Side-chain replacements in an antibody Fv modelled against a bacterial DUF2442 protein

The starting design is an antibody Fv set against a bacterial DUF2442 domain-containing protein.

Target: MTIDYSIKVTRCEPMPGYKLKVTCSDGATGIFDMSQYVDRGMFRPLKDPQTFDRVRLAFGVPSWPGDIDIAAERVRSDMQII

Starting design: VH: QVQLVQSGAEVKKPGSSVKVSCRASGGSLNNAVISWVRQAPGQGLEWMGGIAPFFGIVHYAQKFQGRVTITADASTSTAYMELSSLRSEDTAVYYCARDAIYVVKTSGDDDDDRNYWGQGTLVTVSS VL: AIRMTQSPSSVSASVGDRVTITCRASQSVYLVLAWYQQKPGKAPKLLIYSASSLASGVPSRFSGSGSGTDFTLTISSLQPEDFATYYCQQAQDEPFTFGPGTKVDIK

Co-folded model of the target and the binder:
């Protein structure tokens, strides 16, 4: 699998079940499932749905309060294309 | 309807500073990047930097690094751009704009991803 | 910084003409390309985002295409209100540079 580190997230919408609907800079659209992320490490605060729903884009990077973010290339690599 | 309303025109001397305000009316700055773009008379558009107000994360064009400071005040829904050490070539119209490129859709069916520009602020630098 | 160029620098056309404006980036910007219209004394207005997506309230005679380094804005049937300067902008890589503009004049 080739990871393109120049990829950005251009559109992001939080969805139920710890999912993000995203569009990336290459035009790909998909669903990124974070359900296994919210059980570990720095992502544990996102298990609270109200916190998860406060996602914003910081210059193309999905980010949350508390200095929590996820690399856009990881999202692009792991999302389910729709 | 969201509008971006900028502070009024300014006449400045070389070596001084200017601070331009950009207030969001009818909405919030929190789900978007606010960019600052300038246009010298008869010239094209030049991106200076932007702020993600929700996180207070600021990015500057390298050309302006050290001379520009971009901030935001969430309680008043206002972004600011301050340019120091002014020179005659800094004479331009300065715009703030809500970026439509990096957008989060919030819950509900609204149009939070629309691009809006302020009306522009003319800054004239003359001796 | 990614350098943007536009062609032509100006064009004179009649109402009803098809007008095509091109934009070229010095390196790939993927689809992260927007088109703006600016009339004298006014702020720019977004026409196209993500290379081909029509902004809300923009007439369907405007369209965008391209990816990577080569992009096109097309006005399928020029109207009197379309005389303006048109700019492309990339936002893939900072600084988010604009093209130099294309002035469209009505004959």
């Amino acid at each position: 699998m080739t990871i393109d580190y120049s990829i950005k997230v251009t559109r992001c919408e939080p969805m139920p079940g710890y999912k993000l609907k995203v569009t990336c800079s290459d035009g790909a659209t998909g669903i990124f499932d974070m359900s296994q992320y919210v059980d570990r490490g720095m992502f544990r605060p996102l298990k609270d749905p109200q916190t998860f729903d406060r996602v914003r884009l910081a210059f193309g990077v999905p980010s949350w309060p508390g200095d929590i973010d996820i690399a856009a290339e990881r999202v692009r690599s792991d999302m389910q294309i729709i | 309807q969201v509008q971006l309303v900028q502070s009024g025109a300014e006449v400045k001397k070389p070596g001084s500073s200017v601070k331009v305000s950009c207030r969001a009316s009818g909405g919030s700055l929190n789900n978007a990047v606010i960019s600052w773009v300038r246009q010298a008379p008869g010239q094209g558009l030049e991106w200076m930097g932007g702020i993600a107000p929700f996180f207070g994360i600021v990015h500057y064009a390298q050309k302006f690094q050290g001379r520009v400071t971009i901030t935001a005040d969430a309680s008043t829904s206002t972004a600011y751009m301050e340019l120091s050490s002014l020179r005659s070539e800094d004479t331009a119209v300065y715009y703030c704009a809500r970026d439509a490129i990096y957008v989060v859709k919030t819950s509900g069916d609204d149009d939070d991803d629309r691009n809006y520009w302020g009306q522009g602020t003319l800054v004239t630098v003359s001796s | 910084a990614i350098r943007m160029t536009q062609s032509p620098s100006s064009v004179s056309a009649s109402v009803g003409d098809r007008v095509t404006i091109t934009c070229r980036a010095s390196q790939s910007v993927y689809l992260v390309l927007a088109w703006y219209q600016q009339k004298p004394g006014k702020a720019p207005k977004l026409l196209i985002y993500s290379a081909s997506s029509l902004a809300s309230g923009v007439p369907s005679r405007f369209s965008g295409s391209g990816s990577g380094t080569d992009f096109t804005l097309t006005i399928s049937s020029l109207q009197p209100e379309d005389f303006a300067t048109y700019y492309c902008q990339q936002a893939q890589d900072e600084p988010f540079t604009f093209g130099p503009g294309t002035k469209v004049d009505i004959k």

HC and LC mark the binder's heavy and light chains, numbered sequentially rather than by an antibody scheme. Residues without either label belong to the target. All structures and outcomes here are computed, and none has been confirmed by experiment.

CDR-H3 runs along the target strand from Thr10 to Cys12, pairing backbone to backbone through HC Val103 and HC Lys105. Two CDR-H2 phenylalanines lie against Arg56, several binder side chains gather around Phe59, and the light chain meets the region around Ser6, Ser25 and Asp26. Each step is built on and compared with the incumbent, the best design so far.

Step 1. Tryptophan goes in place of HC Phe55, which rests on Arg56, Ala58, Ser63 and Trp64, and isoleucine in place of HC Ala100, whose backbone hydrogen-bonds to Arg11. The variant ranks about the same, so the incumbent stays. The larger ring trades Ala58 for Pro65 and the Arg11 bond persists, which suggests an even exchange.

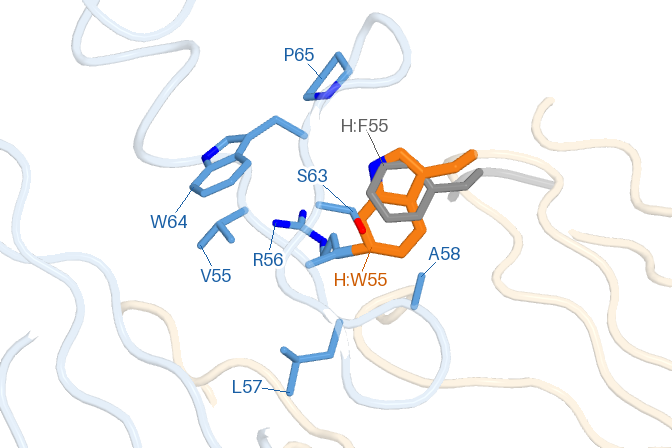
Tryptophan in place of HC Phe55 beside Arg56, Ser63, Trp64 and Pro65, with the old side chain gray, the new one orange and the target blue. In every panel, a dashed line is a polar contact in that particular model; some don't hold up in repeat predictions, and the text doesn't count them.

Step 2. This step puts serine in place of HC Phe54, which touches Arg54, Arg56 and Pro65, and glycine in place of LC Leu31, which pairs with the Ser25 backbone and leans on Asp26. Predicted binding is far weaker, and both are discarded. No reliable pose emerges. Losing an aromatic face or loosening CDR-L1 could each be responsible.

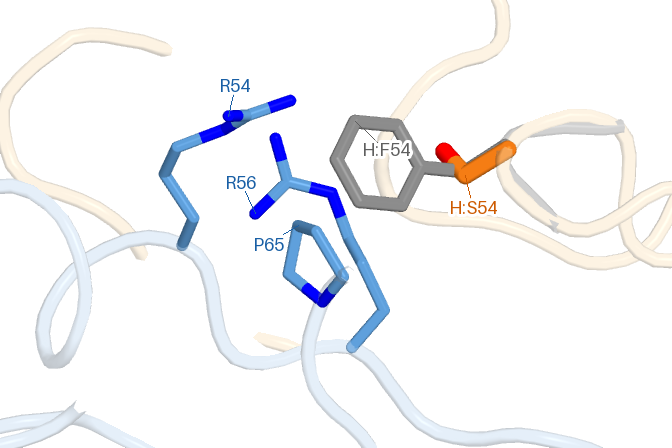
Serine in place of HC Phe54, with Arg54, Arg56 and Pro65.

Step 3. Proline in place of HC Ala100, a backbone partner of Arg11, comes with isoleucine in place of LC Leu31, next to Ser25 and Asp26. Predicted affinity holds level, and neither is kept. HC Pro100 makes no consistent contact, while LC Ile31 keeps its backbone bond and also reaches Gly27. HC Asn31 gains a bond to Arg56 as CDR-H3 sheds some packing, so gains and losses may cancel.

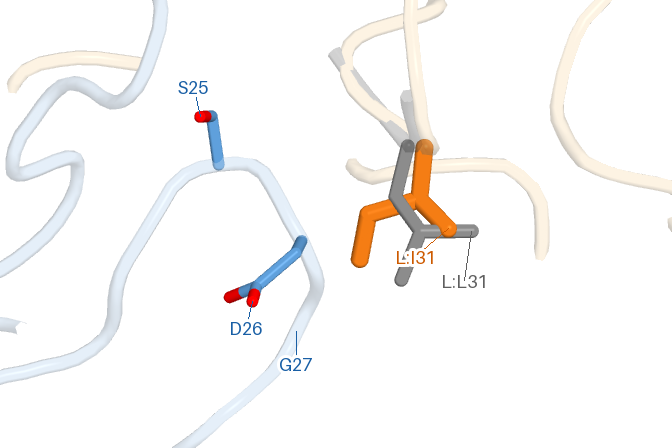
Isoleucine in place of LC Leu31, with Ser25, Asp26 and Gly27.

Step 4. The replacements are tyrosine in place of HC Phe55, on the Arg56 and Trp64 patch, and isoleucine in place of LC Val32, which touches Ser25. The pair ranks worse and is dropped. HC Tyr55 hydrogen-bonds to the backbone of Arg54, Arg56 and Ser63, and LC Ile32 adds Thr10, but HC Phe54 loses Arg56. The new bonds may not repay the cost of burying a hydroxyl, though the isoleucine could also be at fault.

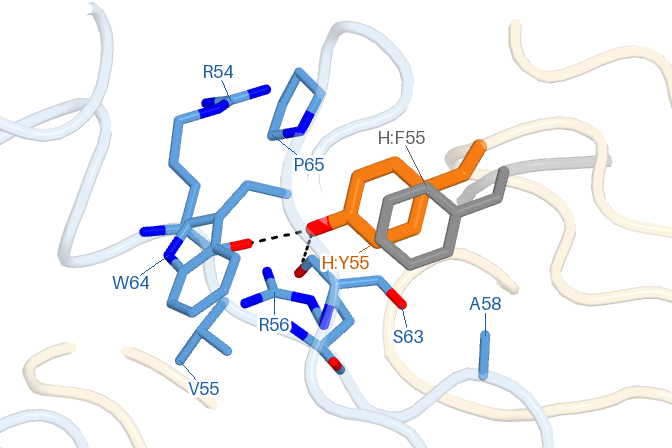
Tyrosine in place of HC Phe55, with Arg54, Arg56, Ser63 and Trp64.

Step 5. Aspartate goes in place of HC Asn31, a CDR-H1 residue that only grazes Arg56. Predicted binding is essentially unchanged, and the incumbent stands. The aspartate is just as marginal a contact, probably too peripheral for its negative charge to count.

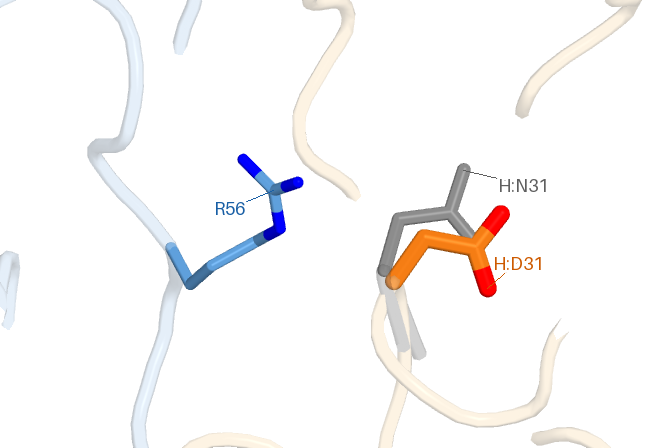
Aspartate in place of HC Asn31, near Arg56.

Step 6. Glycine in place of LC Leu31, beside Ser25 and Asp26, is combined with glutamine in place of LC Tyr49, a framework residue lying against Arg11. Predicted affinity falls sharply, and neither carries forward. The complex has no dependable pose. The glycine is shared with step 2, hinting that CDR-L1 needs a side chain here to hold its shape, but it is never tested alone.

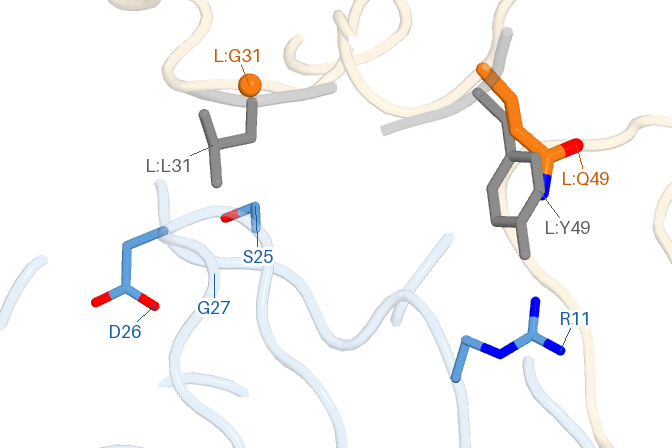
Glycine in place of LC Leu31 and glutamine in place of LC Tyr49, with Arg11, Ser25 and Asp26.

Step 7. Phenylalanine goes in place of LC Tyr30, which hydrogen-bonds to Asp4 and Ser6 and covers Ser25 and Asp26. Alongside it is alanine in place of LC Tyr49, the neighbour of Arg11. Predicted binding is weaker, so both tyrosines stay. LC Phe30 keeps the packing but lacks the hydroxyl for those bonds. Arg11 loses both LC Tyr49 and HC Val103 and ends up near the like charge of HC Lys105. Either site could explain the decline.

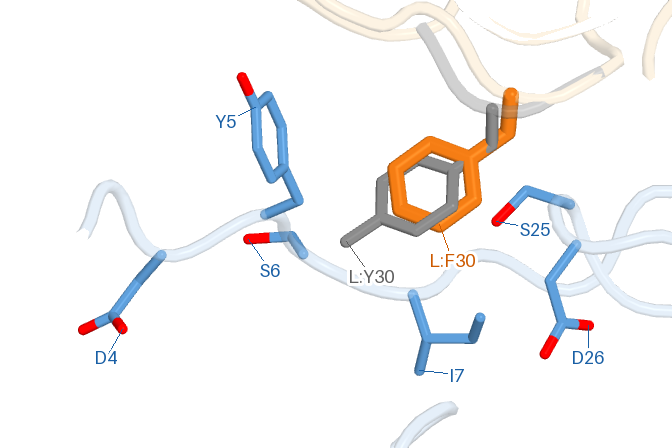
Phenylalanine in place of LC Tyr30, with Asp4, Ser6, Ser25 and Asp26.

Step 8. Here we have isoleucine in place of HC Val33, which touches Phe59, and leucine in place of HC Ala100, bonded through its backbone to Arg11. This variant ranks better and becomes the incumbent. Both positions keep their partners, and HC Asp110 forms a salt bridge with Arg56, while HC Tyr102 loses Val9 and LC Phe96 loses Phe59. Extra hydrophobic bulk may seat the loops better, but the credit cannot be divided.

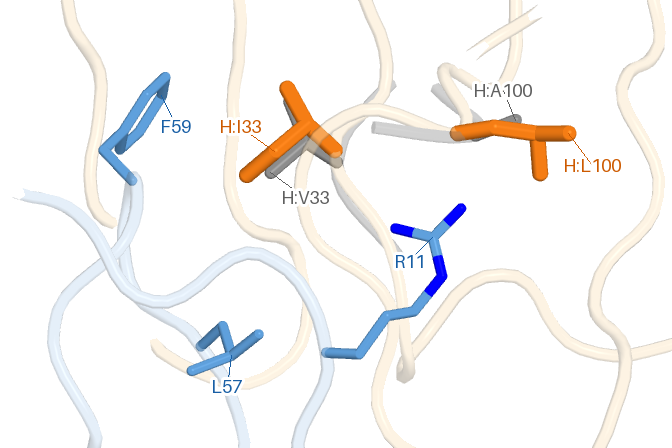
Isoleucine in place of HC Val33 and leucine in place of HC Ala100, with Arg11, Leu57 and Phe59.

Step 9. Tyrosine in place of HC Phe55, which now touches Pro65 as well as its original patch, is paired with phenylalanine in place of HC Ile57, which abuts Phe59. The result ranks far worse and is set aside. No trustworthy pose is found. The hydroxyl again comes under suspicion, and a rigid ring at HC position 57 may crowd Phe59.

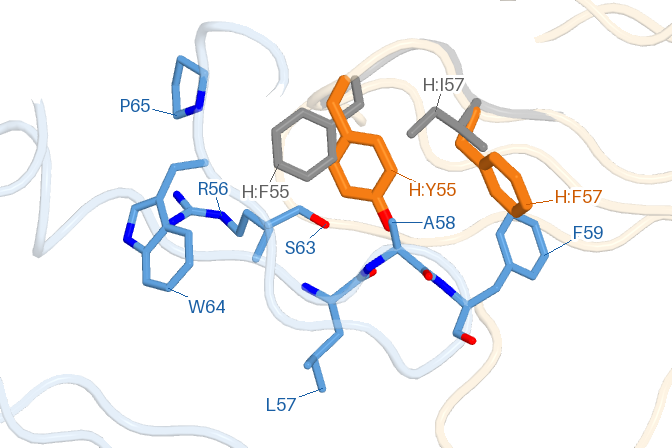
Tyrosine in place of HC Phe55 and phenylalanine in place of HC Ile57, overlaid on the incumbent's pose with Arg56, Phe59 and Trp64.

Step 10. Tryptophan goes in place of HC Tyr102, which sits among Lys8, Thr10, Leu57, Phe59 and Gly60. Glutamate goes in place of LC Gln92, which hydrogen-bonds to Ser6, Lys8 and Ser25. Predicted affinity falls steeply, leaving the incumbent as it is. HC Trp102 bonds to the Val9 backbone but gives up Lys8 and Thr10, and the HC Asp110 salt bridge disappears. LC Glu92 loses the Ser6 backbone bond, plausibly because a carboxylate cannot donate one. A poorly fitting ring may compound that loss.

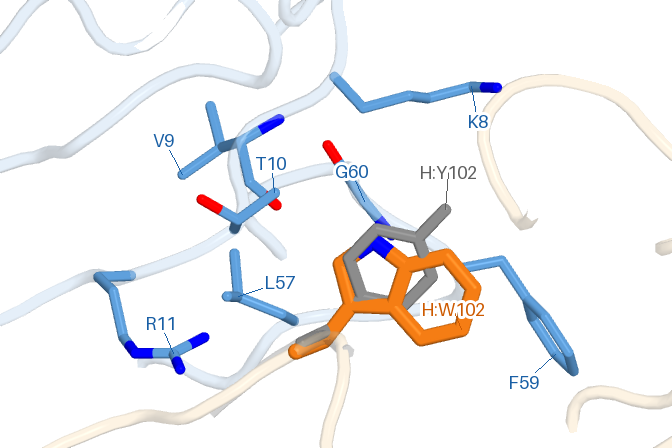
Tryptophan in place of HC Tyr102, with Lys8, Val9, Thr10, Leu57 and Phe59.

Step 11. Alanine in place of HC Tyr102, wedged between Thr10 and Phe59, accompanies glutamate in place of HC Asp110, the salt-bridge partner of Arg56. Predicted binding is much weaker, and both are rejected. Neither new residue holds a contact, and CDR-H3 loses backbone bonds to Thr10 and Arg11. The tyrosine probably anchors the loop, although the longer acid may contribute.

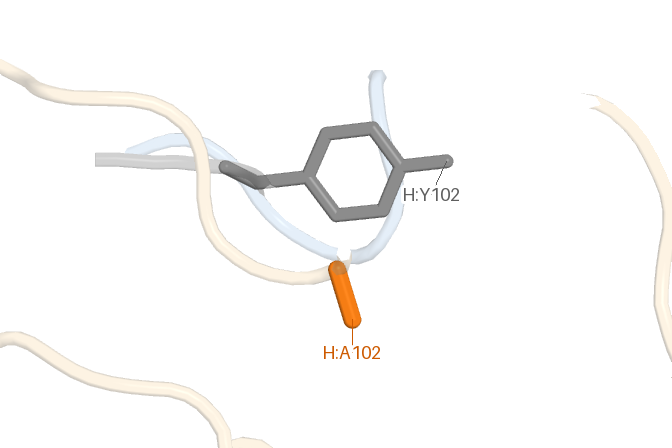
Alanine in place of HC Tyr102, with the incumbent overlaid on the variant's pose and no target residue near enough to draw.

Step 12. The replacement is histidine in place of LC Tyr30, which currently lies against Ile7, Ser25 and Asp26. The ranking hardly moves, so tyrosine remains. Histidine hydrogen-bonds to Ser6 and packs only against Ser25, while LC Gln92 loses its Ser25 bond. The new polar contact appears to offset the losses.

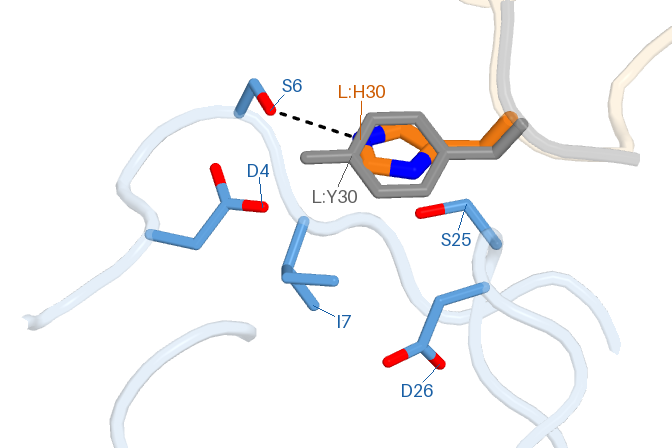
Histidine in place of LC Tyr30, with Ser6, Ile7, Ser25 and Asp26.

Step 13. Threonine goes in place of HC Ile101, whose backbone hydrogen-bonds to Arg11. Predicted affinity rises, making this the new incumbent. That bond persists, the HC Asn30 backbone gains one to Arg56, and HC Tyr102 and LC Phe96 recover Val9 and Phe59 respectively, though HC Phe55 loses Ala58. Threonine adds no contact of its own, so the benefit seems indirect. It is smaller and more polar but still beta-branched, which may help the loop settle.

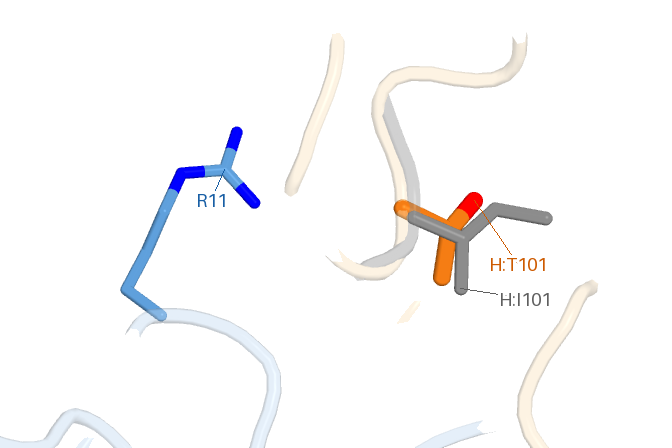
Threonine in place of HC Ile101, next to Arg11.

Step 14. Leucine goes in place of HC Ala52, which just brushes Leu57, Ala58 and Phe59, and asparagine in place of LC Asp93, which has no lasting target contact. Predicted binding is stronger, and both join the incumbent. HC Leu52 packs against Ala58, HC Phe54 lets go of Pro65, and LC Asn93 stays out of contact. Filling the space by Ala58 is a plausible reason, but removing the charge may also matter.

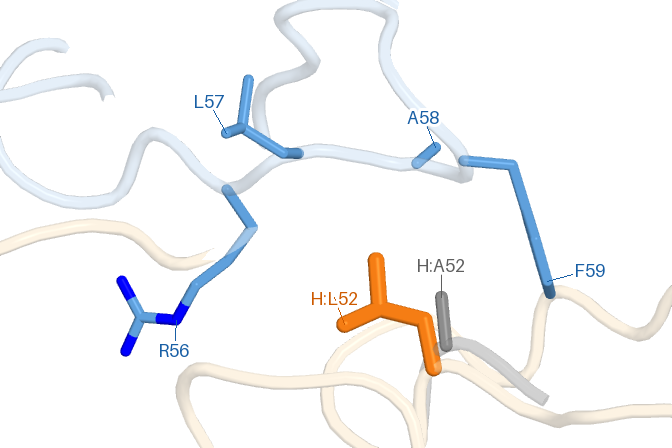
Leucine in place of HC Ala52, with Leu57, Ala58 and Phe59.

Step 15. Histidine in place of LC Tyr30, which still touches Ile7, Ser25 and Asp26, is tried on the updated incumbent. Predicted affinity stays about level, and it is not adopted. Histidine again trades Ile7 and Asp26 for a Ser6 hydrogen bond, suggesting that either polar ring serves here.

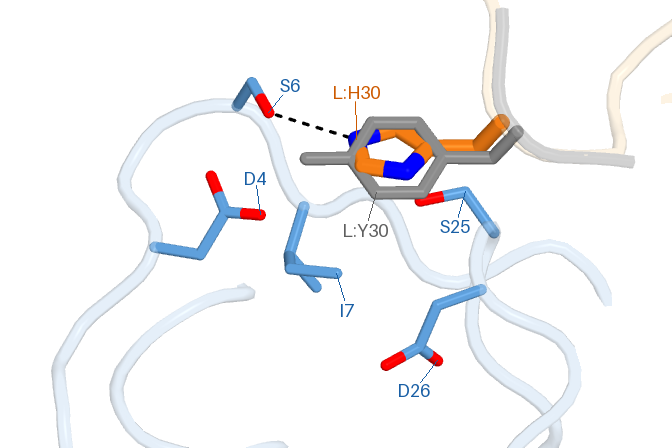
Histidine in place of LC Tyr30 in the updated design, with Ser6, Ile7, Ser25 and Asp26.

The best design is the one from step 14, carrying HC Ile33, HC Leu52, HC Leu100, HC Thr101 and LC Asn93. It ranks far better than the start and has a confidently predicted interface.

Final design: VH: QVQLVQSGAEVKKPGSSVKVSCRASGGSLNNAIISWVRQAPGQGLEWMGGILPFFGIVHYAQKFQGRVTITADASTSTAYMELSSLRSEDTAVYYCARDLTYVVKTSGDDDDDRNYWGQGTLVTVSS VL: AIRMTQSPSSVSASVGDRVTITCRASQSVYLVLAWYQQKPGKAPKLLIYSASSLASGVPSRFSGSGSGTDFTLTISSLQPEDFATYYCQQAQNEPFTFGPGTKVDIK

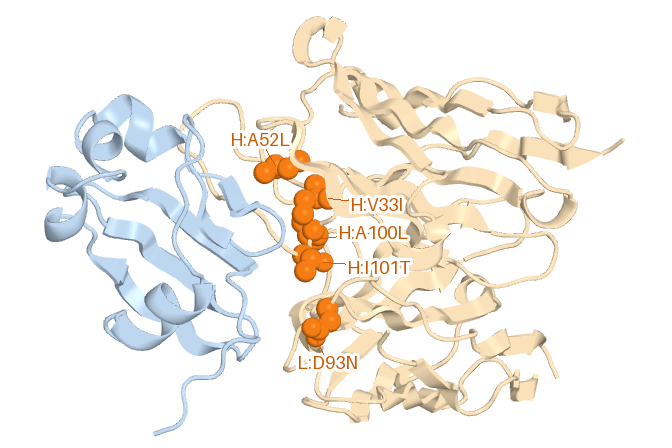
The whole final complex, with the target pale blue, the binder pale orange and the side chains that differ from the start as orange spheres.

The predictions favor a CDR-H3 whose backbone bonds along Thr10 to Cys12, with leucine and threonine at HC positions 100 and 101 and HC Tyr102 lodged between that strand and Phe59. Around Ala58 and Phe59 they favor aliphatic side chains at HC positions 33, 52 and 57, and over Arg56 the rings of HC Phe54 and HC Phe55. Near Ser6 and Ser25, the preferred arrangement is tyrosine or histidine at LC position 30, leucine or isoleucine at 31, and glutamine at 92.

The models argue against glycine at LC position 31, tyrosine at HC position 55, tryptophan or alanine at HC position 102, and stripping the rings from HC Phe54 or LC Tyr49. Each of those warnings rests on paired replacements, so treat it as an inference. Overall, this target is predicted to reward modest changes in bulk that leave the strand pairing and aromatic contacts intact.